User: The target is a bacterial TetR/AcrR family transcriptional regulator: MSRTHEMASTSRERLLDAAVSLIRTKGYTAMRVEDVCEATGLTKGSFFHHFASKEDLAMAAAERFSARADLMFSRAAFRDEPDALGRLLAYVDFRRGAMQGDLAGFTCLLGMLAQETYSTHPQLSQSCGQHIQDHAATLEPDIAAAKAAHAPDAEWTAHSLAMFTQAVVQGAFVLAKSQHDPAVAADCLDHLRRYLELSFNKPQAPPHAVPAPRSRRAAAARKS

The starting design is a 64-residue minibinder: DDDDEDEEMFEEFEKEFAKFFGLKPDKDSKDRKKYQQAFAAFMFNFMFSGNFEDIEEFLKKFFQ

Predicted structure:
């Protein structure tokens, strides 16, 4: 008797959504099964019918969060940019634009869990990290195409740059939370955008050594 | 199944956003960039927060 047509969600889905909200606001360690039950109006018996533990709930919540994020990114307008570098820069603009409003509302559940649980619940931390890596991998085709066009001799790989973008995004969330200021995160992404522009606007590594001018300063400036 | 339900939910949120935002702007202008940023802010704050505040109030704050 749980169905109304547009408001119906299963008890399992309600528990997951409550977990996402509670973890994002108070953290995994502080969240109790009682909190989740209270937020949903479900009993502990109903909780344990669906999840063996708080960790089991958090694993499933992280998966649900990641799947919804993937769907959102797959439908986002930045994907319509015709040029690979343009799409990558538009992706950064999309992430920057989201850094508004409630801190818990725009920051990442996965990064928070990965950091909090890396020593106490390594499987949960690893699962969250894998979701972040999977998201980074979705950028690799555009990064690789942009590299081929603009920086074919660059030493960095599409994978390493994709991971770097996510490191910046996650670090931006940390700083925004600690300072209670979304603008801090937006500023970080402005720097990321400029870094990407530079990475592709000056595509060459130094060529093989052309005989350097005889620089006496460089040759004589040996220090211990 | 779960994937189909998530897509339907996402489509419903897109419709709610378009209703309050009005017509989609032209793809080749500053309005398109502002639309993309507003959409990102809307989706992250509404879809992933677990709470749906008044969409009209959110959009008013964003476009002040």
């Amino acid at each position: 008797m749980s169905r109304t047509h547009e408001m119906a969600s299963t008890s399992r889905e309600r528990l997951l959504d409550a977990a996402v909200s509670l973890i994002r606001t108070k953290g995994y360690t502080a969240m109790r099964v009682e909190d989740v039950c209270e937020a949903t109006g479900l009993t502990k018996g109903s909780f344990f019918h669906h999840f063996a533990s708080k960790e089991d709930l958090a694993m499933a919540a992280a998966e649900r969060f990641s799947a919804r994020a993937d769907l959102m990114f797959s439908r986002a307008a930045f994907r319509d940019e015709p040029d690979a570098l343009g799409r990558l820069l538009a992706y950064v603009d999309f992430r920057r634009g989201a850094m508004q409003g409630d801190l818990a509302g725009f920051t990442c559940l996965l990064g928070m869990l990965a950091q909090e649980t890396y020593s106490t619940h390594p499987q949960l931390s690893q699962s969250c990290g894998q979701h972040i890596q999977d998201h980074a991998a979705t950028l690799e085709p555009d990064i690789a195409a942009a590299k081929a066009a603009h920086a074919p001799d660059a030493e960095w790989t599409a994978h390493s740059l994709a991971m770097f973008t996510q490191a910046v995004v996650q670090g931006a969330f940390v700083l925004a939370k600690s300072q209670h200021d979304p603008a801090v995160a937006a500023d970080c992404l402005d720097h990321l955008r400029r870094y990407l522009e530079l990475s592709f606007n000056k595509p060459q590594a130094p060529p093989h050594a052309v005989p350097a001018p005889r620089s006496r300063r460089a040759a004589a400036a040996r220090k211990s | 199944d779960d994937d189909d339900e998530d897509e339907e939910m996402f489509e419903e949120f897109e419709k709610e956003f378009a209703k309050f935002f009005g017509l989609k702007p032209d793809k080749d202008s500053k309005d398109r960039k502002k639309y993309q940023q507003a959409f990102a802010a809307f989706m992250f704050n509404f879809m992933f927060s677990g709470n749906f505040e008044d969409i009209e109030e959110f959009l008013k704050k964003f476009f002040q």

Where does it sit?

Expert: Its first two helices cover a hydrophobic target patch including Phe65, Leu71, Met72, Phe94 and Ala98, bordered by Arg24, Arg68 and Arg75. Every structure, gain, loss and neutral result here is computed rather than measured. Each variant is compared with its parent, the best design so far.

User: What does Glu5→Arg + Met43→Gln do to the binder?

Expert: Predicted affinity is about unchanged, so the parent stays. Glu5 lies near the like-charged target Glu13, and Met43 touches target Met72. The variant cannot be placed reliably, so its contacts are unknown.

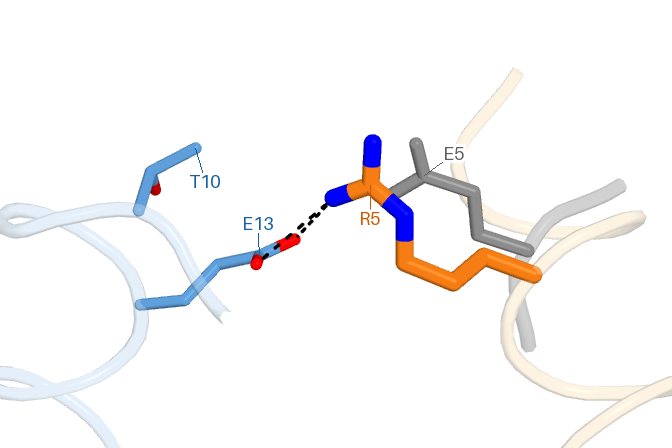
Glu5→Arg near target Thr10 and Glu13, with the old side chain gray, the new one orange and target residues blue. Dashes in these pictures mark polar contacts in a single prediction; only those that persist from model to model count as bonds in the text.

User: And Phe46→Tyr + Phe52→Tyr?

Expert: The predicted effect is neutral, and neither is kept. The binder shifts, with Tyr52 meeting target Thr4 and hydrogen-bonding through its backbone to target His5. Neither ring at position 46 makes a consistent contact.

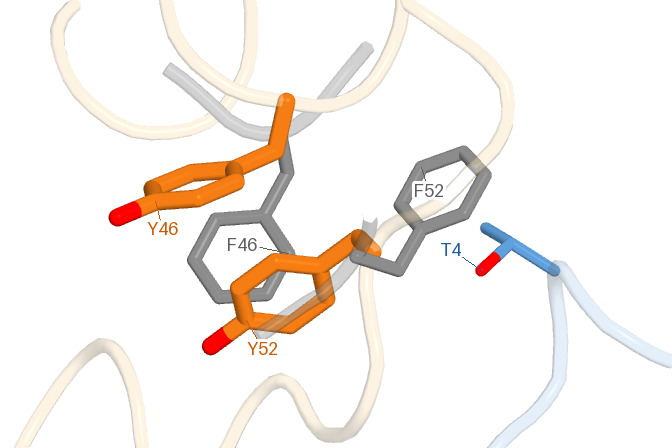
Phe52→Tyr and Phe46→Tyr, with target Thr4.

User: Phe10→Tyr + Arg32→Ser + Phe39→Val + Asn45→Met?

Expert: Predicted affinity falls, and the parent stays. No dependable pose emerges. Possible costs include disturbing Phe10's packing against target Leu71, Met72 and Arg75, or losing Arg32's salt bridge to target Glu81 and Asn45's hydrogen bonds to the target backbone.

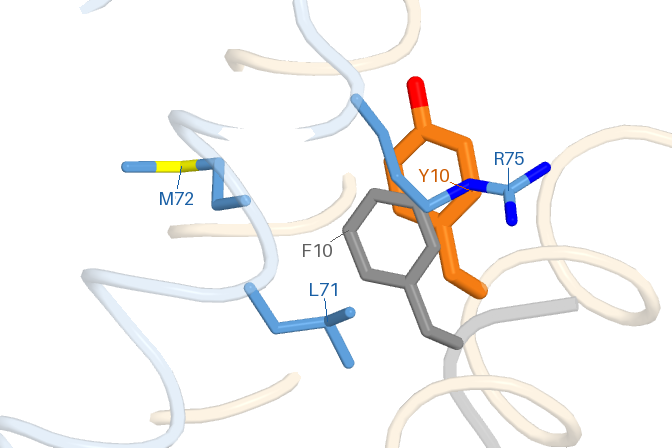
Phe10→Tyr beside target Leu71, Met72 and Arg75.

User: What about Glu5→Arg + Glu7→Ala + Phe48→Asn + Phe52→Tyr?

Expert: The modelled interface improves, making this the parent. In a shifted pose, Arg5 turns a like-charge pairing with target Glu13 into a salt bridge. Asn48 trades the old ring's packing around target Phe65 for hydrogen bonds to the backbone of target Gly105 and Thr107, a loop that plausibly suits an amide. Ala7 retains contact with target Leu71, and Tyr52 grazes the target's N-terminus. No single substitution can take the credit.

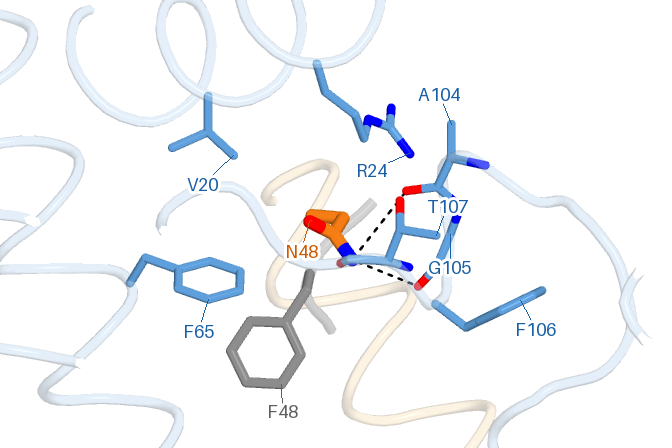
Phe48→Asn among target Arg24, Phe65, Gly105 and Thr107.

User: Arg32→Phe + Phe44→Val?

Expert: The predicted effect is strongly negative, so both are dropped. Arg32 only brushes the target, whereas Phe44 nestles against target Met72, Phe73, Arg95 and Ala98. Valine may underfill that space, though there is no trustworthy pose to check.

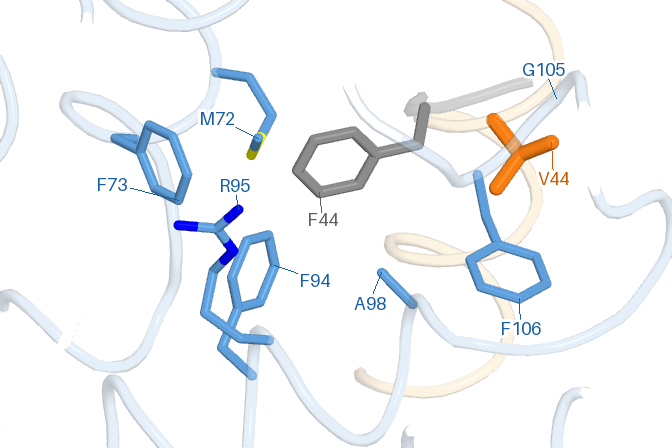
Phe44→Val near target Met72, Phe73, Arg95 and Ala98.

User: Asp2→Glu + Met47→Val?

Expert: This pair is predicted to stabilize the complex and is carried forward. Glu2 forms a salt bridge with target Arg12, perhaps through its longer reach, although target Glu13 remains close. The compact Val47 preserves methionine's contacts with target Phe65, Arg68, Ala69 and Met72.

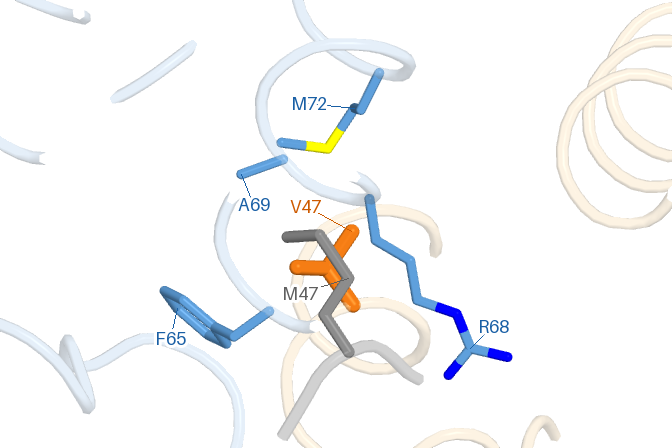
Met47→Val against target Phe65, Arg68, Ala69 and Met72.

User: How does Gly50→Ala + Phe62→Tyr fare?

Expert: It is far less likely to bind, by the model, and is set aside. In the parent, Gly50 skims target Arg68 and Phe62 rests on target Gln100. The binder's loop may need glycine's flexibility, or the hydroxyl may fit poorly; the uncertain placement leaves this open.

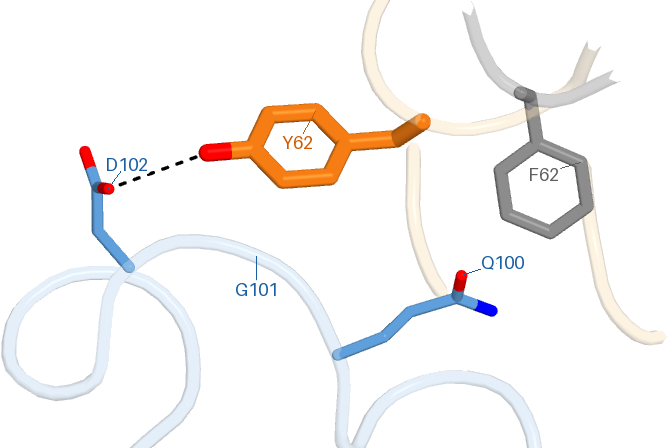
Phe62→Tyr beside target Gln100, Gly101 and Asp102.

User: Arg5→Ile + Asp6→Glu + Ala7→Ile + Asn48→Ser?

Expert: Predicted affinity falls sharply, and the parent stands. The pose is unresolved, but isoleucine cannot keep Arg5's salt bridge to target Glu13, and serine may be too short to link target Arg24 and Gly105 as Asn48 does.

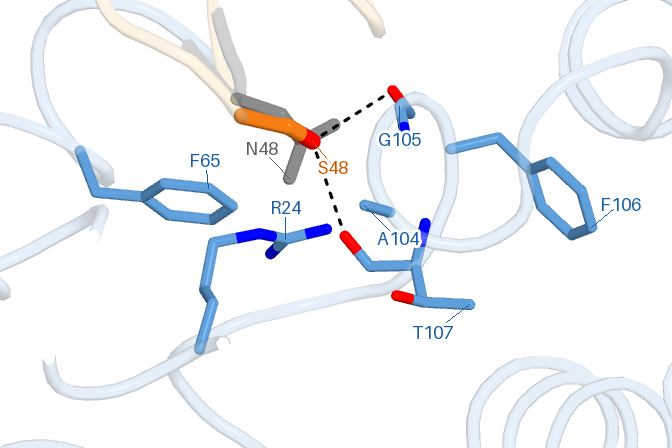
Asn48→Ser near target Arg24, Gly105 and Thr107.

User: Glu2→Trp + Met9→Ile?

Expert: The modelled interface deteriorates, so neither is kept. The binder moves, and Trp2 lies against target Leu71, giving up the salt bridge to target Arg12. Ile9 loses methionine's contact with target His5, and binder Glu14 loses its bridge to target Arg75. New hydrophobic contacts apparently fail to compensate.

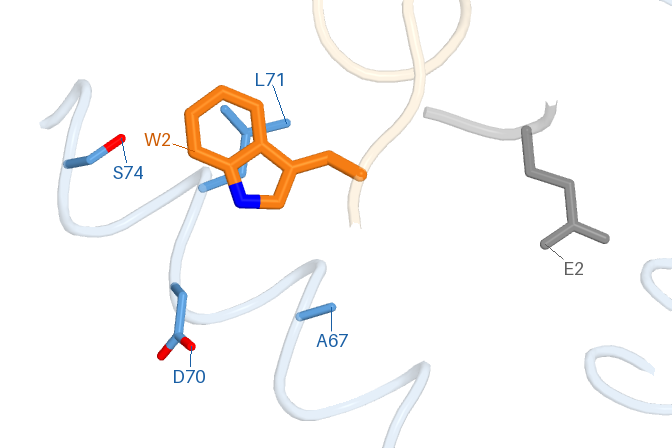
Glu2→Trp near target Ala67, Asp70, Leu71 and Ser74, with the old binder laid onto the new pose.

User: What happens with Glu14→Gln + Ala41→Leu + Phe44→Ile?

Expert: They are predicted to destabilize the complex and are dropped. Gln14 hydrogen-bonds to target Arg75 but lacks the charge pairing. Leu41 touches target Gln100, as alanine does. Ile44 keeps target Met72 and Ala98 and gains Phe106, while losing Phe73, Phe94 and Arg95. Either the lost charge or the altered packing could matter.

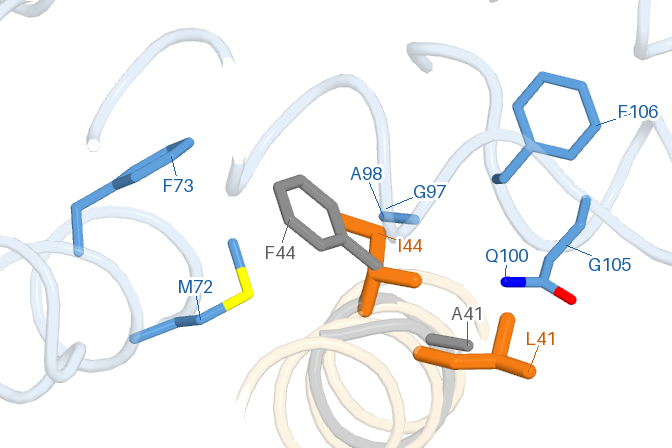
Phe44→Ile and Ala41→Leu among target Met72, Ala98, Gln100 and Phe106.

User: Arg5→Leu + Asp6→Glu + Asn48→Ser + Phe62→Trp?

Expert: A large negative effect is predicted, leaving the parent in place. Glu6 still pairs with target Arg68, and Trp62 still meets target Gln100. However, Leu5 loses the bridge to target Glu13, and Ser48 holds target Gly105 but releases Arg24. Those losses are plausible causes, though neither is isolated.

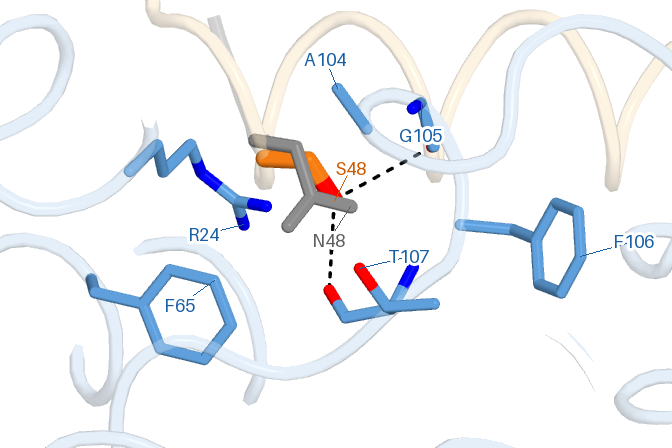
Asn48→Ser with target Arg24, Phe65 and Gly105.

User: Phe44→His + Phe46→Asp?

Expert: By the model, binding becomes much less likely, and the parent stays. No clear pose results. Histidine brings polarity to Phe44's largely hydrophobic site, and aspartate removes a ring that now leans on target Arg68; either could be costly.

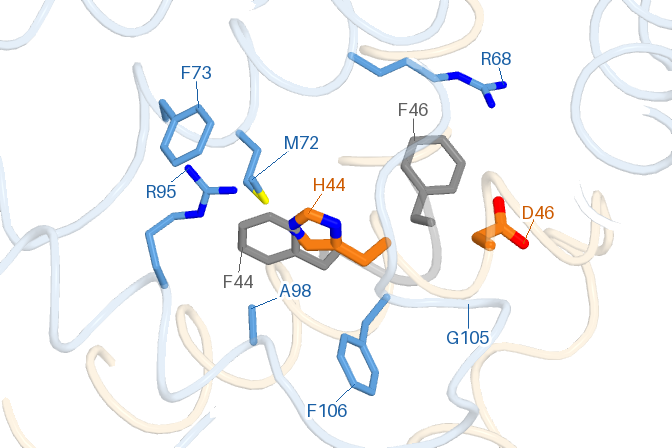
Phe44→His and Phe46→Asp near target Arg68, Met72, Phe73 and Ala98.

User: And Met43→Gln + Asn51→Ser + Phe62→Leu?

Expert: Predicted affinity rises, and this becomes the parent. Gln43 and Leu62 retain the contacts with target Met72 and Gln100, respectively, while Ser51 grazes target Thr4 and His5. The benefit may be indirect: binder Ala41 gains target Ala98, binder Phe46 gains target Met7, and binder Tyr52 hydrogen-bonds backbone to backbone with target His5.

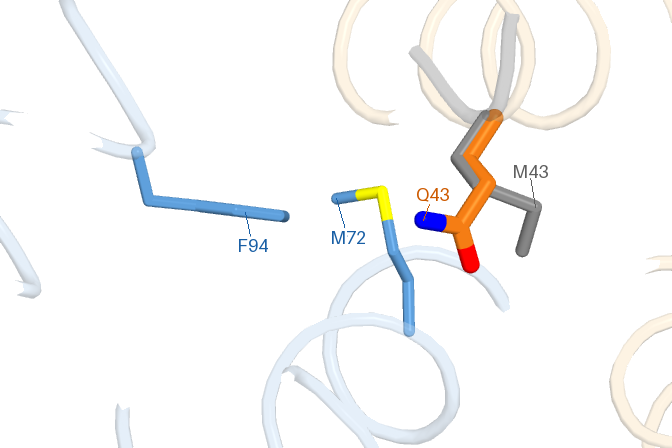
Met43→Gln beside target Met72 and Phe94.

User: Ala41→Pro + Phe46→Leu + Tyr52→Ala?

Expert: The modelled interface deteriorates severely, so none is kept. The variant has no reliable placement. Proline probably distorts the binder's second helix where it meets target Ala98, and the other substitutions remove rings from residues contacting target His5, Met7 and Arg68.

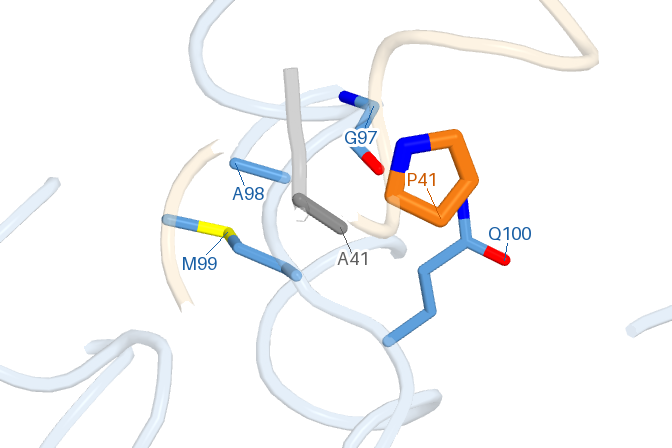
Ala41→Pro near target Gly97, Ala98 and Gln100, with the variant laid onto the parent's pose.

User: Asp3→Lys + Phe44→Met?

Expert: The predicted effect is positive, and both are kept. Lys3 lies against target Leu71, which aspartate hardly reaches. Met44 keeps target Met72 and Ala98, exchanging Phe73, Phe94 and Arg95 for Phe65 and Phe106. Isoleucine loses the same contacts without reaching target Phe65, so a flexible, unbranched chain may fit better, although Lys3 could also explain the gain.

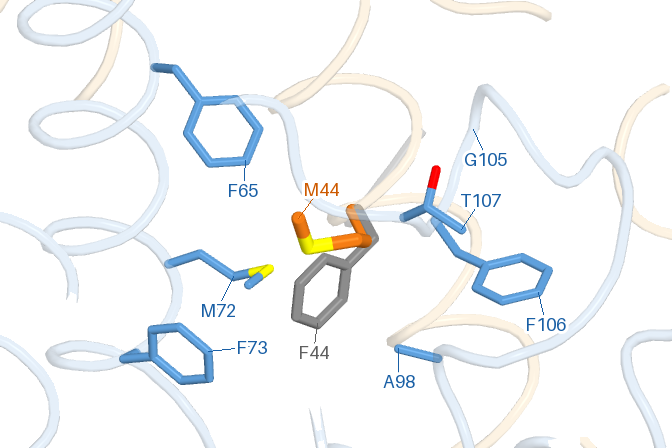
Phe44→Met among target Phe65, Met72, Ala98 and Phe106.

User: Which design is best overall?

Expert: This latest variant, with a confidently modelled interface and predicted affinity far above the start: DEKDRDAEMFEEFEKEFAKFFGLKPDKDSKDRKKYQQAFAAFQMNFVNSGSYEDIEEFLKKLFQ

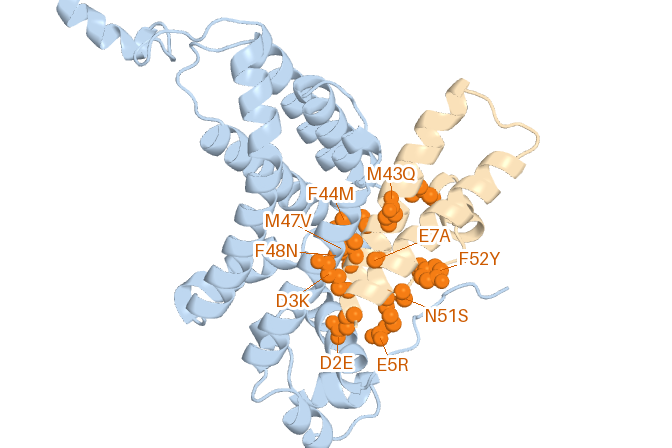
The final complex, with the target pale blue, the binder pale orange and side chains that differ from the start as orange spheres.

User: What does this target want from a binder?

Expert: The predictions favor a hydrophobic center, with binder Phe10, Ala40, Met44 and Val47 covering the patch around target Met72 and Ala98. Beside it, they favor an amide at binder position 48, linking target Arg24 to the Gly105 loop. Complementary charges line the edge: binder Glu2 pairs with target Arg12 and Arg64, and binder Arg5, Asp6 and Glu14 with target Glu13, Arg68 and Arg75, respectively. Binder Phe46 and Tyr52 engage the target's N-terminal segment.

They disfavor variants that remove those charges, put valine, isoleucine or histidine at binder position 44, shorten Asn48 to serine, or introduce proline at position 41. Because the substitutions come in groups, each individual preference remains an inference.